The target is a MarR family DNA-binding transcriptional regulator from Lachnospiraceae.

Target sequence: MKYQQINKSKCYCITLCRAANAITAYYDEGLQPTGMTTKQFSLLLHLSRLEEASTGELADYVNLERSTVTRNLKILVEQGWVYDKAEPGKRNHRYAVTEAGQQKIEEAHVIWEQLQENLNEMLGEDNMQTLRSALYKIQELQKA

Starting minibinder sequence: SELEEARRAYLEAAERHARSAEEPPEGASEKDRELLRELARRLREAHRALEEAKSKPAIMKAIDDIEQLAGDLIKLMRRIERKIRAAAQ

Computed backbone of the complex, before any changes:
Amino acid sequence: MKYQQINKSKCYCITLCRAANAITAYYDEGLQPTGMTTKQFSLLLHLSRLEEASTGELADYVNLERSTVTRNLKILVEQGWVYDKAEPGKRNHRYAVTEAGQQKIEEAHVIWEQLQENLNEMLGEDNMQTLRSALYKIQELQKA
Amino acid sequence: SELEEARRAYLEAAERHARSAEEPPEGASEKDRELLRELARRLREAHRALEEAKSKPAIMKAIDDIEQLAGDLIKLMRRIERKIRAAAQ
Repeated sequence: MKYQQINKSKCYCITLCRAANAITAYYDEGLQPTGMTTKQFSLLLHLSRLEEASTGELADYVNLERSTVTRNLKILVEQGWVYDKAEPGKRNHRYAVTEAGQQKIEEAHVIWEQLQENLNEMLGEDNMQTLRSALYKIQELQKA
Repeated sequence: SELEEARRAYLEAAERHARSAEEPPEGASEKDRELLRELARRLREAHRALEEAKSKPAIMKAIDDIEQLAGDLIKLMRRIERKIRAAAQ
């Protein structure tokens, strides 16, 4: 016997990680025609809102590790959706969204709205509000 | 500036919504009252974060938080009023 229902669990951590992986995969699959992951769409959108930002400023805004933001910004630059405003050889990197990037934001936003609506229909309004409240309380564990 | 005008507007909105959440409709269930108290607490935390924000990213993050919390509050209030109306029928 290999394993049984050990990870079908009372453990809140495992349950939340599975839910996070599932919802991330759902959004990533829906966004696939745009060529972006959910994280890349989020970075592009938030960078557009800041107009320009350093890696640190963007990481603070989206609450992601700086290394994750750096890695994804490099991809977005290679795709032509973000550009580095710093002169070659300078260390004061500031990034901004290109016109092509703005078009990708609009394309992804349409798809994102459909993904949001599907979840709202699946879970229902009451469940979504309860879930948001619980997730906010859980996030307090990092502040305490 | 536009950013400082937005800061002022959102500080006022957060205060207004927090006060609304602290005054639940008559007949709201205890569960709904708890949800309202949680939203009010979050709105006042976001209000304080916006007051104290010194960088554009911090200001924008606090504004985003207030917008989301206000939206959640509006939806919750509509749901509470529907429940109260249905119970009165």

All structures and binding effects described here are computational predictions rather than laboratory measurements.

Problem 1. In predicted binding, is E38I an improvement or a regression over the starting design?

Solution. Neither; it performs on par. Binder Glu38 rests against target Lys137, near the like-charged Glu140. Isoleucine removes that repulsion and lies against target Tyr136, Lys137 and Glu140, yet the extra contact brings no advantage. The starting design remains the parent sequence, on which the next round builds.

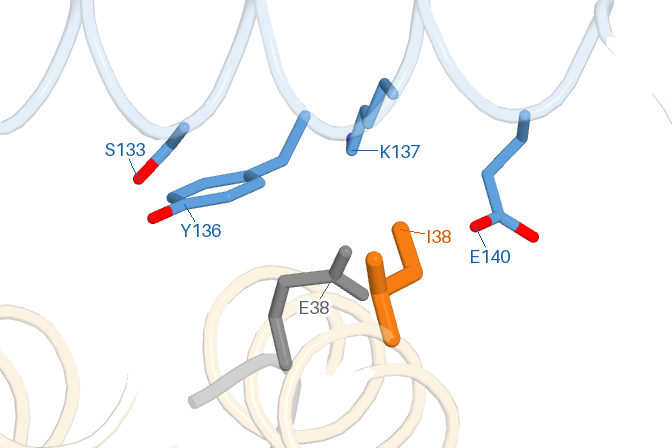
E38I beside target Tyr136, Lys137 and Glu140, with the old side chain gray, the new one orange and target residues blue. Each close-up shows one of several predicted models, with close polar atoms joined by dashes; the text follows the consensus of the predictions, so the two can differ.

Problem 2. Is P57M+D64F+R82Y expected to be neutral for binding?

Solution. No, it is detrimental, and the parent sequence stays. Binder Pro57 touches target Glu57 and Tyr61, binder Asp64 pairs with target Arg49 and hydrogen-bonds to Tyr61, and binder Arg82 pairs with target Glu125. The variant cannot be placed reliably. Losing the salt bridges may matter, but no substitution is tested alone.

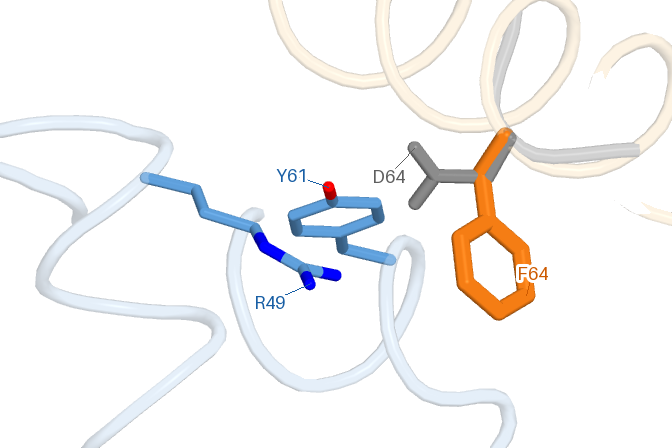
D64F, overlaid on the parent's pose, with target Arg49 and Tyr61.

Problem 3. What is the likely effect of R42Q+K83R?

Solution. A predicted gain in binding, and both substitutions carry forward. Binder Gln42 still touches target Tyr136 but gives up arginine's bonds to that residue's backbone and to Glu140. Binder Arg83 forms a salt bridge with target Asp126, which lysine only grazed, while binder Arg82 releases target Glu125. Arginine's longer reach may help, though the credit cannot be divided.

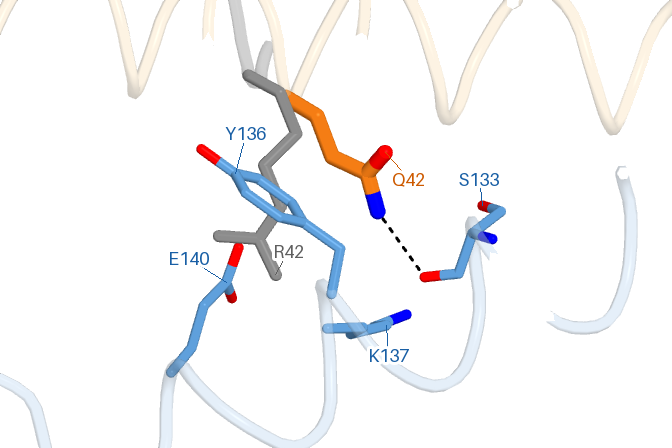
R42Q with target Ser133, Tyr136, Lys137 and Glu140.

Problem 4. Is E67R estimated to strengthen, weaken or preserve binding?

Solution. It weakens binding, by this estimate, and is dropped. Binder Glu67 lies just within reach of target Arg49. Arginine would put like charges together, a plausible cause, although the variant yields no dependable pose to inspect.

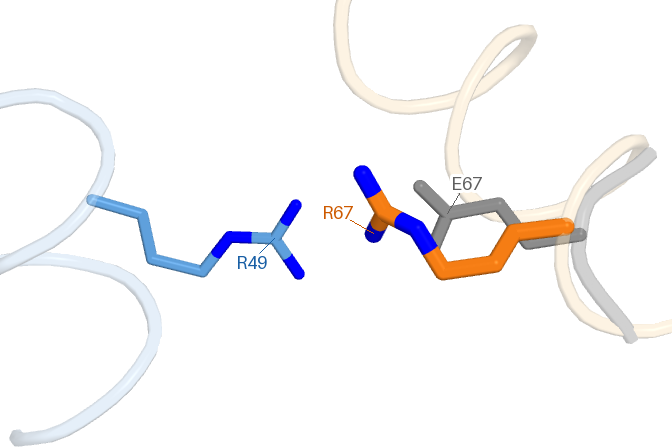
E67R with target Arg49.

Problem 5. Is P57I+L69F a predicted improvement or regression over the parent sequence?

Solution. An improvement, and both are kept. Binder Ile57 retains proline's contacts with target Glu57 and Tyr61 and adds Leu50 and Asp60, suggesting that the branched hydrophobic side chain fills this patch better. Nearby, binder Lys61 gains bonds to target Asp60 and Asn63. Binder Phe69 sits against target Tyr136, as leucine did. This round alone cannot separate the substitutions.

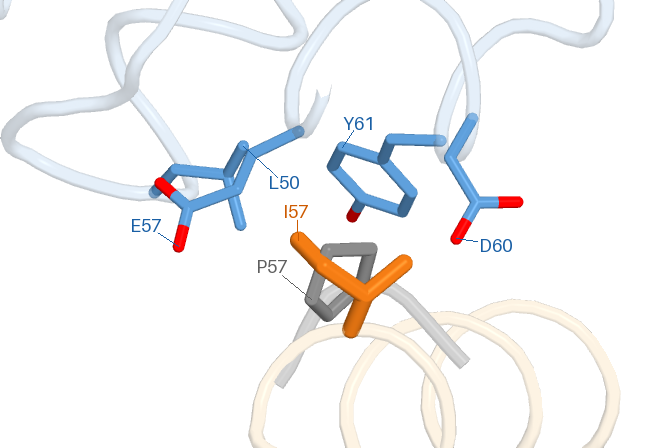
P57I with target Leu50, Glu57, Asp60 and Tyr61.

Problem 6. Is Q68M neutral as far as modelled binding goes?

Solution. No, it is beneficial and joins the parent sequence. Binder Gln68 only skims target Arg132 and Tyr136, whereas methionine settles against Arg132. Its flexible, nonpolar chain probably suits the arginine's hydrocarbon stem. The gain comes despite losses elsewhere, including binder Arg41's salt bridge to target Glu140.

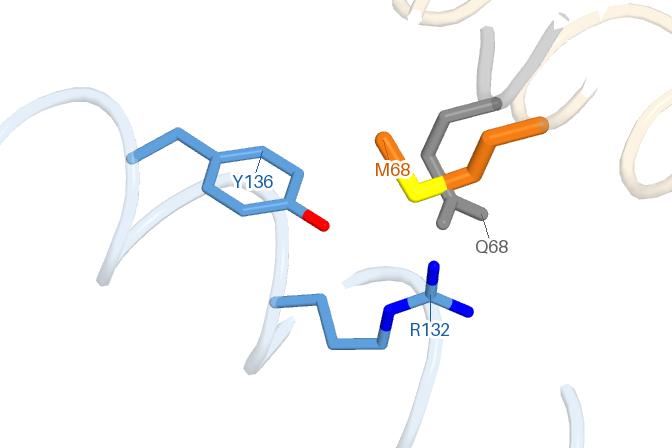
Q68M with target Arg132 and Tyr136.

Problem 7. What is D64L+M68A+L76R likely to do?

Solution. A large loss in binding is predicted, so the parent sequence stands. Binder Leu64 cannot reproduce aspartate's polar bonds to target Arg49 and Tyr61, and binder Ala68 lacks methionine's reach toward target Arg132. Binder position 76, previously skirting target Asp126 and Gln129, becomes charged. Without a trustworthy pose, the cause remains uncertain.

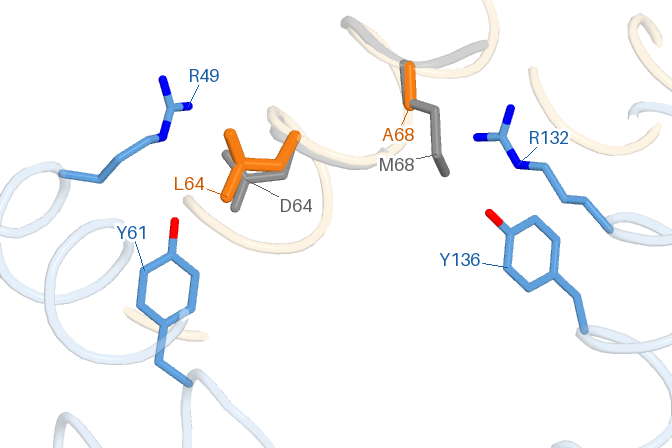
D64L and M68A, overlaid on the parent's pose, with target Arg49, Tyr61, Arg132 and Tyr136.

Problem 8. Does K56R+K75R strengthen, weaken or preserve computed binding?

Solution. It preserves it, by this estimate, and neither substitution is adopted. Binder Arg56 keeps lysine's hydrogen bond to the target's Leu50 backbone, adds one to the Glu52 backbone and pairs with Glu57. It also approaches target Arg94, whose like charge may offset these gains. Binder position 75 goes from no lasting contact to brushing target Glu125.

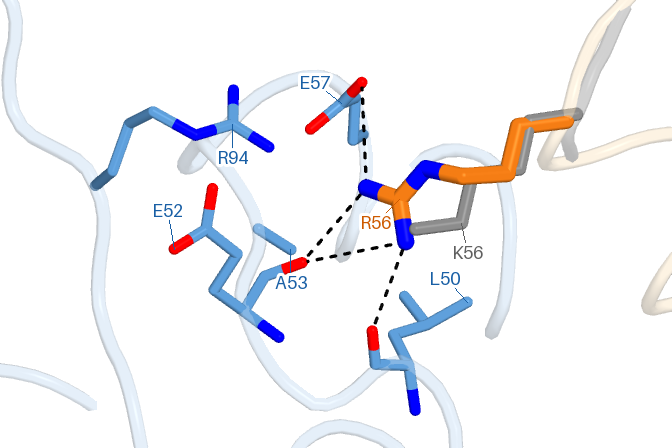
K56R with target Leu50, Glu52, Glu57 and Arg94.

Problem 9. In predicted binding, is I57P an improvement or a regression?

Solution. A regression, so binder Ile57 stays. Restoring proline forfeits contact with target Leu50 and Asp60, and binder Lys61 loses its bonds to that aspartate. This reversal isolates position 57, showing that isoleucine contributes with binder Phe69 held constant.

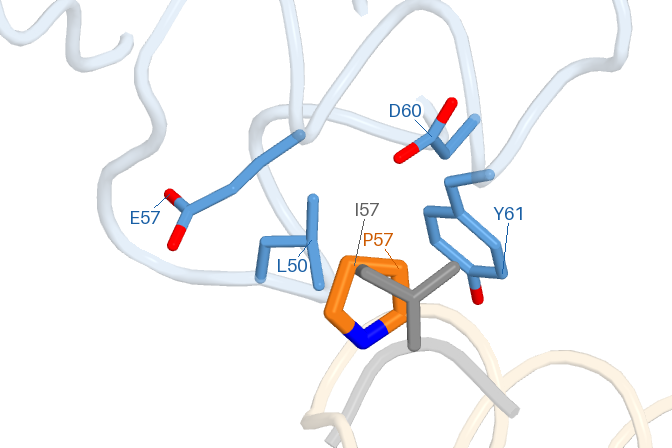
I57P with target Leu50, Glu57, Asp60 and Tyr61.

Problem 10. Is I63D predicted to be a neutral change?

Solution. No, it is detrimental and is discarded. Binder Ile63 scarcely reaches target Arg49, and aspartate makes no stable contact. Binder Leu35 and Leu39 also lose their hold on target Gln129. Replacing a hydrophobic residue with a charge may disturb how the binder's helices sit together.

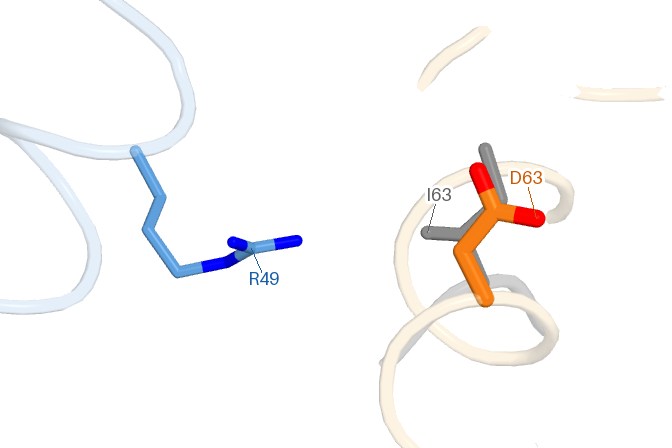
I63D with target Arg49.

Problem 11. What effect should be expected from A86E?

Solution. No real change in predicted binding, and the parent sequence is retained. Neither alanine nor glutamate at binder position 86 engages the target consistently, so the added charge presumably has little to act on.

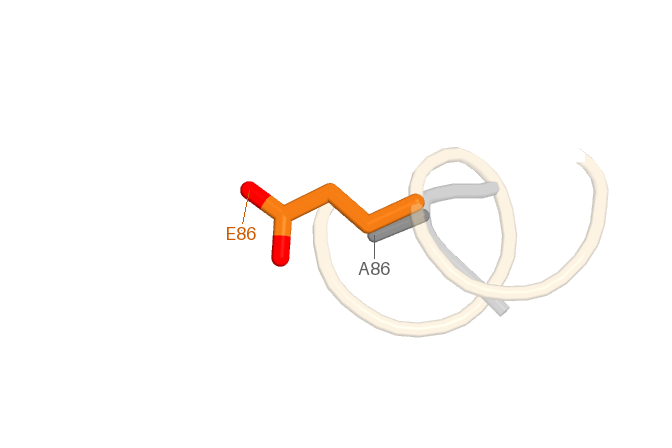
A86E, with no target residue near enough to draw.

Problem 12. At best estimate, does M60W+D72P strengthen, weaken or preserve binding?

Solution. It greatly weakens predicted binding, and neither is kept. Binder Trp60 retains methionine's contacts with target Arg49 and Tyr61 and adds a hydrogen bond to the Arg49 backbone. Binder Pro72 touches target Arg132 and bonds through its backbone to Gln129, but loses aspartate's salt bridge to Arg132. Proline could also distort the third helix, although its effect is not isolated.

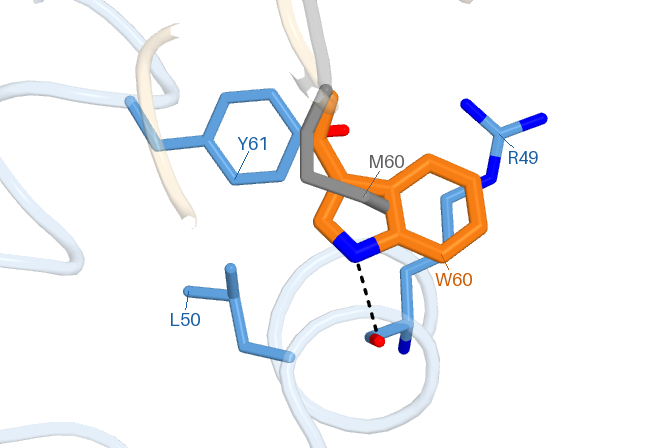
M60W with target Arg49, Leu50 and Tyr61.

Problem 13. Is M68W+L76T+R79F a modelled improvement or regression over the parent sequence?

Solution. A large regression, and it is set aside. Binder Trp68 trades methionine's contact with target Arg132 for a hydrogen bond to Tyr136. Binder Thr76, replacing a marginal leucine, hydrogen-bonds to target Arg132. Binder Phe79 still touches target Glu125 but loses arginine's salt bridges to Glu125 and Asp126. The binder shifts, perhaps because those bridges anchored it.

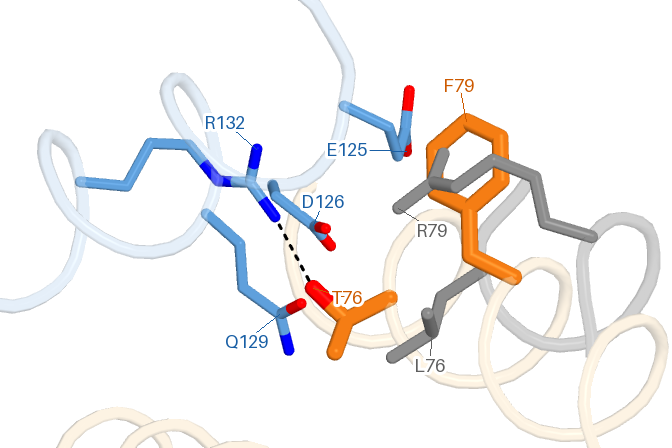
R79F and L76T with target Glu125, Asp126, Gln129 and Arg132.

Problem 14. Is M68W alone neutral for predicted binding?

Solution. No, it is detrimental, so binder Met68 remains. Tryptophan keeps contact with target Arg132 and reaches Trp112, but binder Leu35 and Gln42 lose hydrogen bonds to target Gln129 and Ser133, respectively. The rigid ring may be too bulky. The previous round's steeper loss suggests that its other substitutions do additional harm.

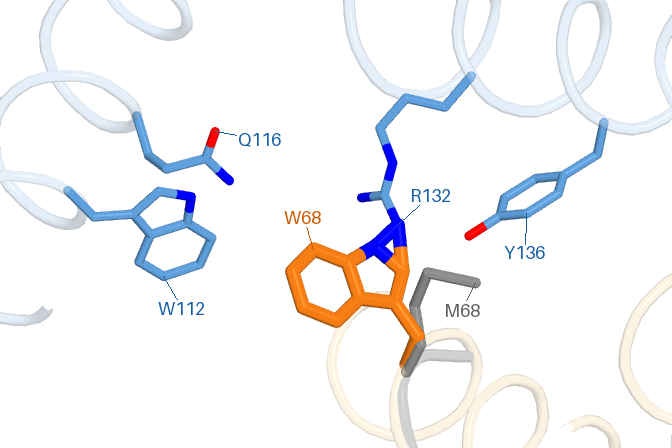
M68W with target Trp112, Gln116, Arg132 and Tyr136.

Problem 15. What is the likely effect of L39M+K61E?

Solution. A large predicted loss in binding, leaving the parent sequence unchanged. Binder Glu61 still lies against target Tyr61 but loses lysine's bonds to Asp60 and Asn63, and the aspartate probably repels it. Binder Met39 only grazes target Gln129, where leucine sat closely. Either substitution could contribute.

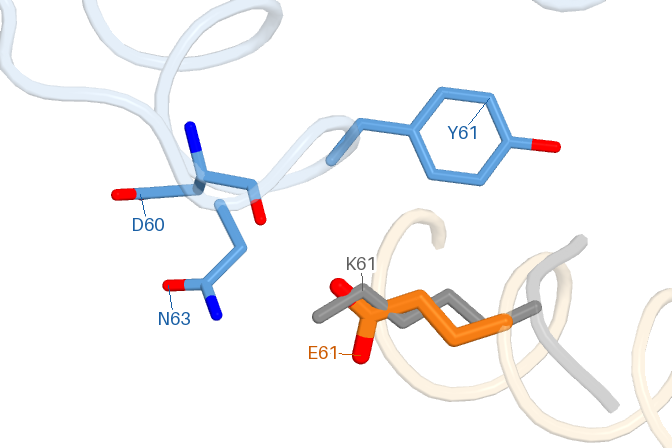
K61E with target Asp60, Tyr61 and Asn63.

Problem 16. Is A6K+I63V+K75R estimated to strengthen, weaken or preserve binding?

Solution. It strengthens binding, by this estimate, and all three carry forward. Binder position 6 stays off the interface, and binder Val63, like isoleucine, hardly meets target Arg49. Binder Arg75 forms salt bridges with target Glu117 and Glu125, where lysine had no lasting contact. These may explain the gain, but K75R does not form them in round 8, so the accompanying substitutions may matter.

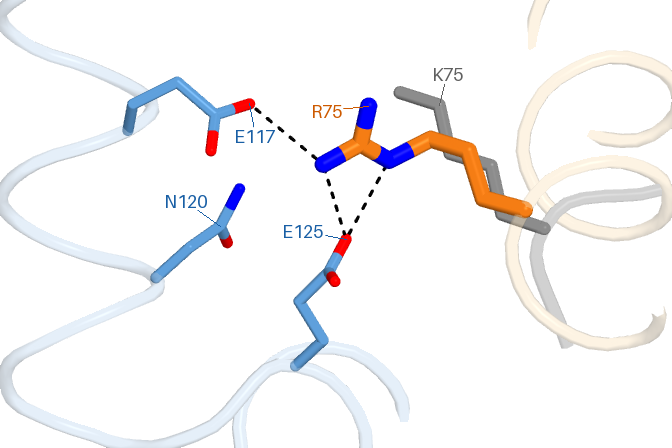
K75R with target Glu117, Asn120 and Glu125.

The best design, R42Q+K83R+P57I+L69F+Q68M+A6K+I63V+K75R, has a confidently modelled interface and is predicted to bind far better than the start.

Final sequence: SELEEKRRAYLEAAERHARSAEEPPEGASEKDRELLRELARQLREAHRALEEAKSKIAIMKAVDDIEMFAGDLIRLMRRIERRIRAAAQ

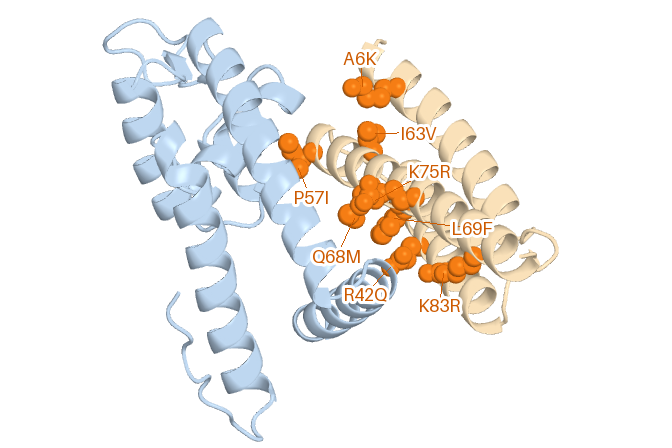
The final complex, with the target pale blue, the binder pale orange and side chains differing from the start as orange spheres.

The predictions favor a binder whose third helix spans two target regions. Around target Arg49, Leu50, Asp60 and Tyr61, they favor binder Ile57 for hydrophobic contact, with Met60 alongside. Positive Lys61 and negative Asp64 on the binder supply complementary charges, though their replacements are tested only in combinations.

Against target Arg132 and Tyr136, they favor flexible, nonpolar binder Met68 over glutamine or tryptophan, accompanied by Phe69 and acidic Asp72. The target's acidic Glu117, Glu125 and Asp126 appear to suit binder arginines at 75, 79 and 83. From the second helix, binder Leu35 and Leu39 add contact with target Gln129.

In the binder, the predictions disfavor proline at 57, aspartate at 63, arginine at 67 and tryptophan at 68. Combinations that remove the salt bridges at 61, 64, 72 or 79 also fare poorly. Added contacts alone are not enough: the favored side chains match the local charge and fit the available space.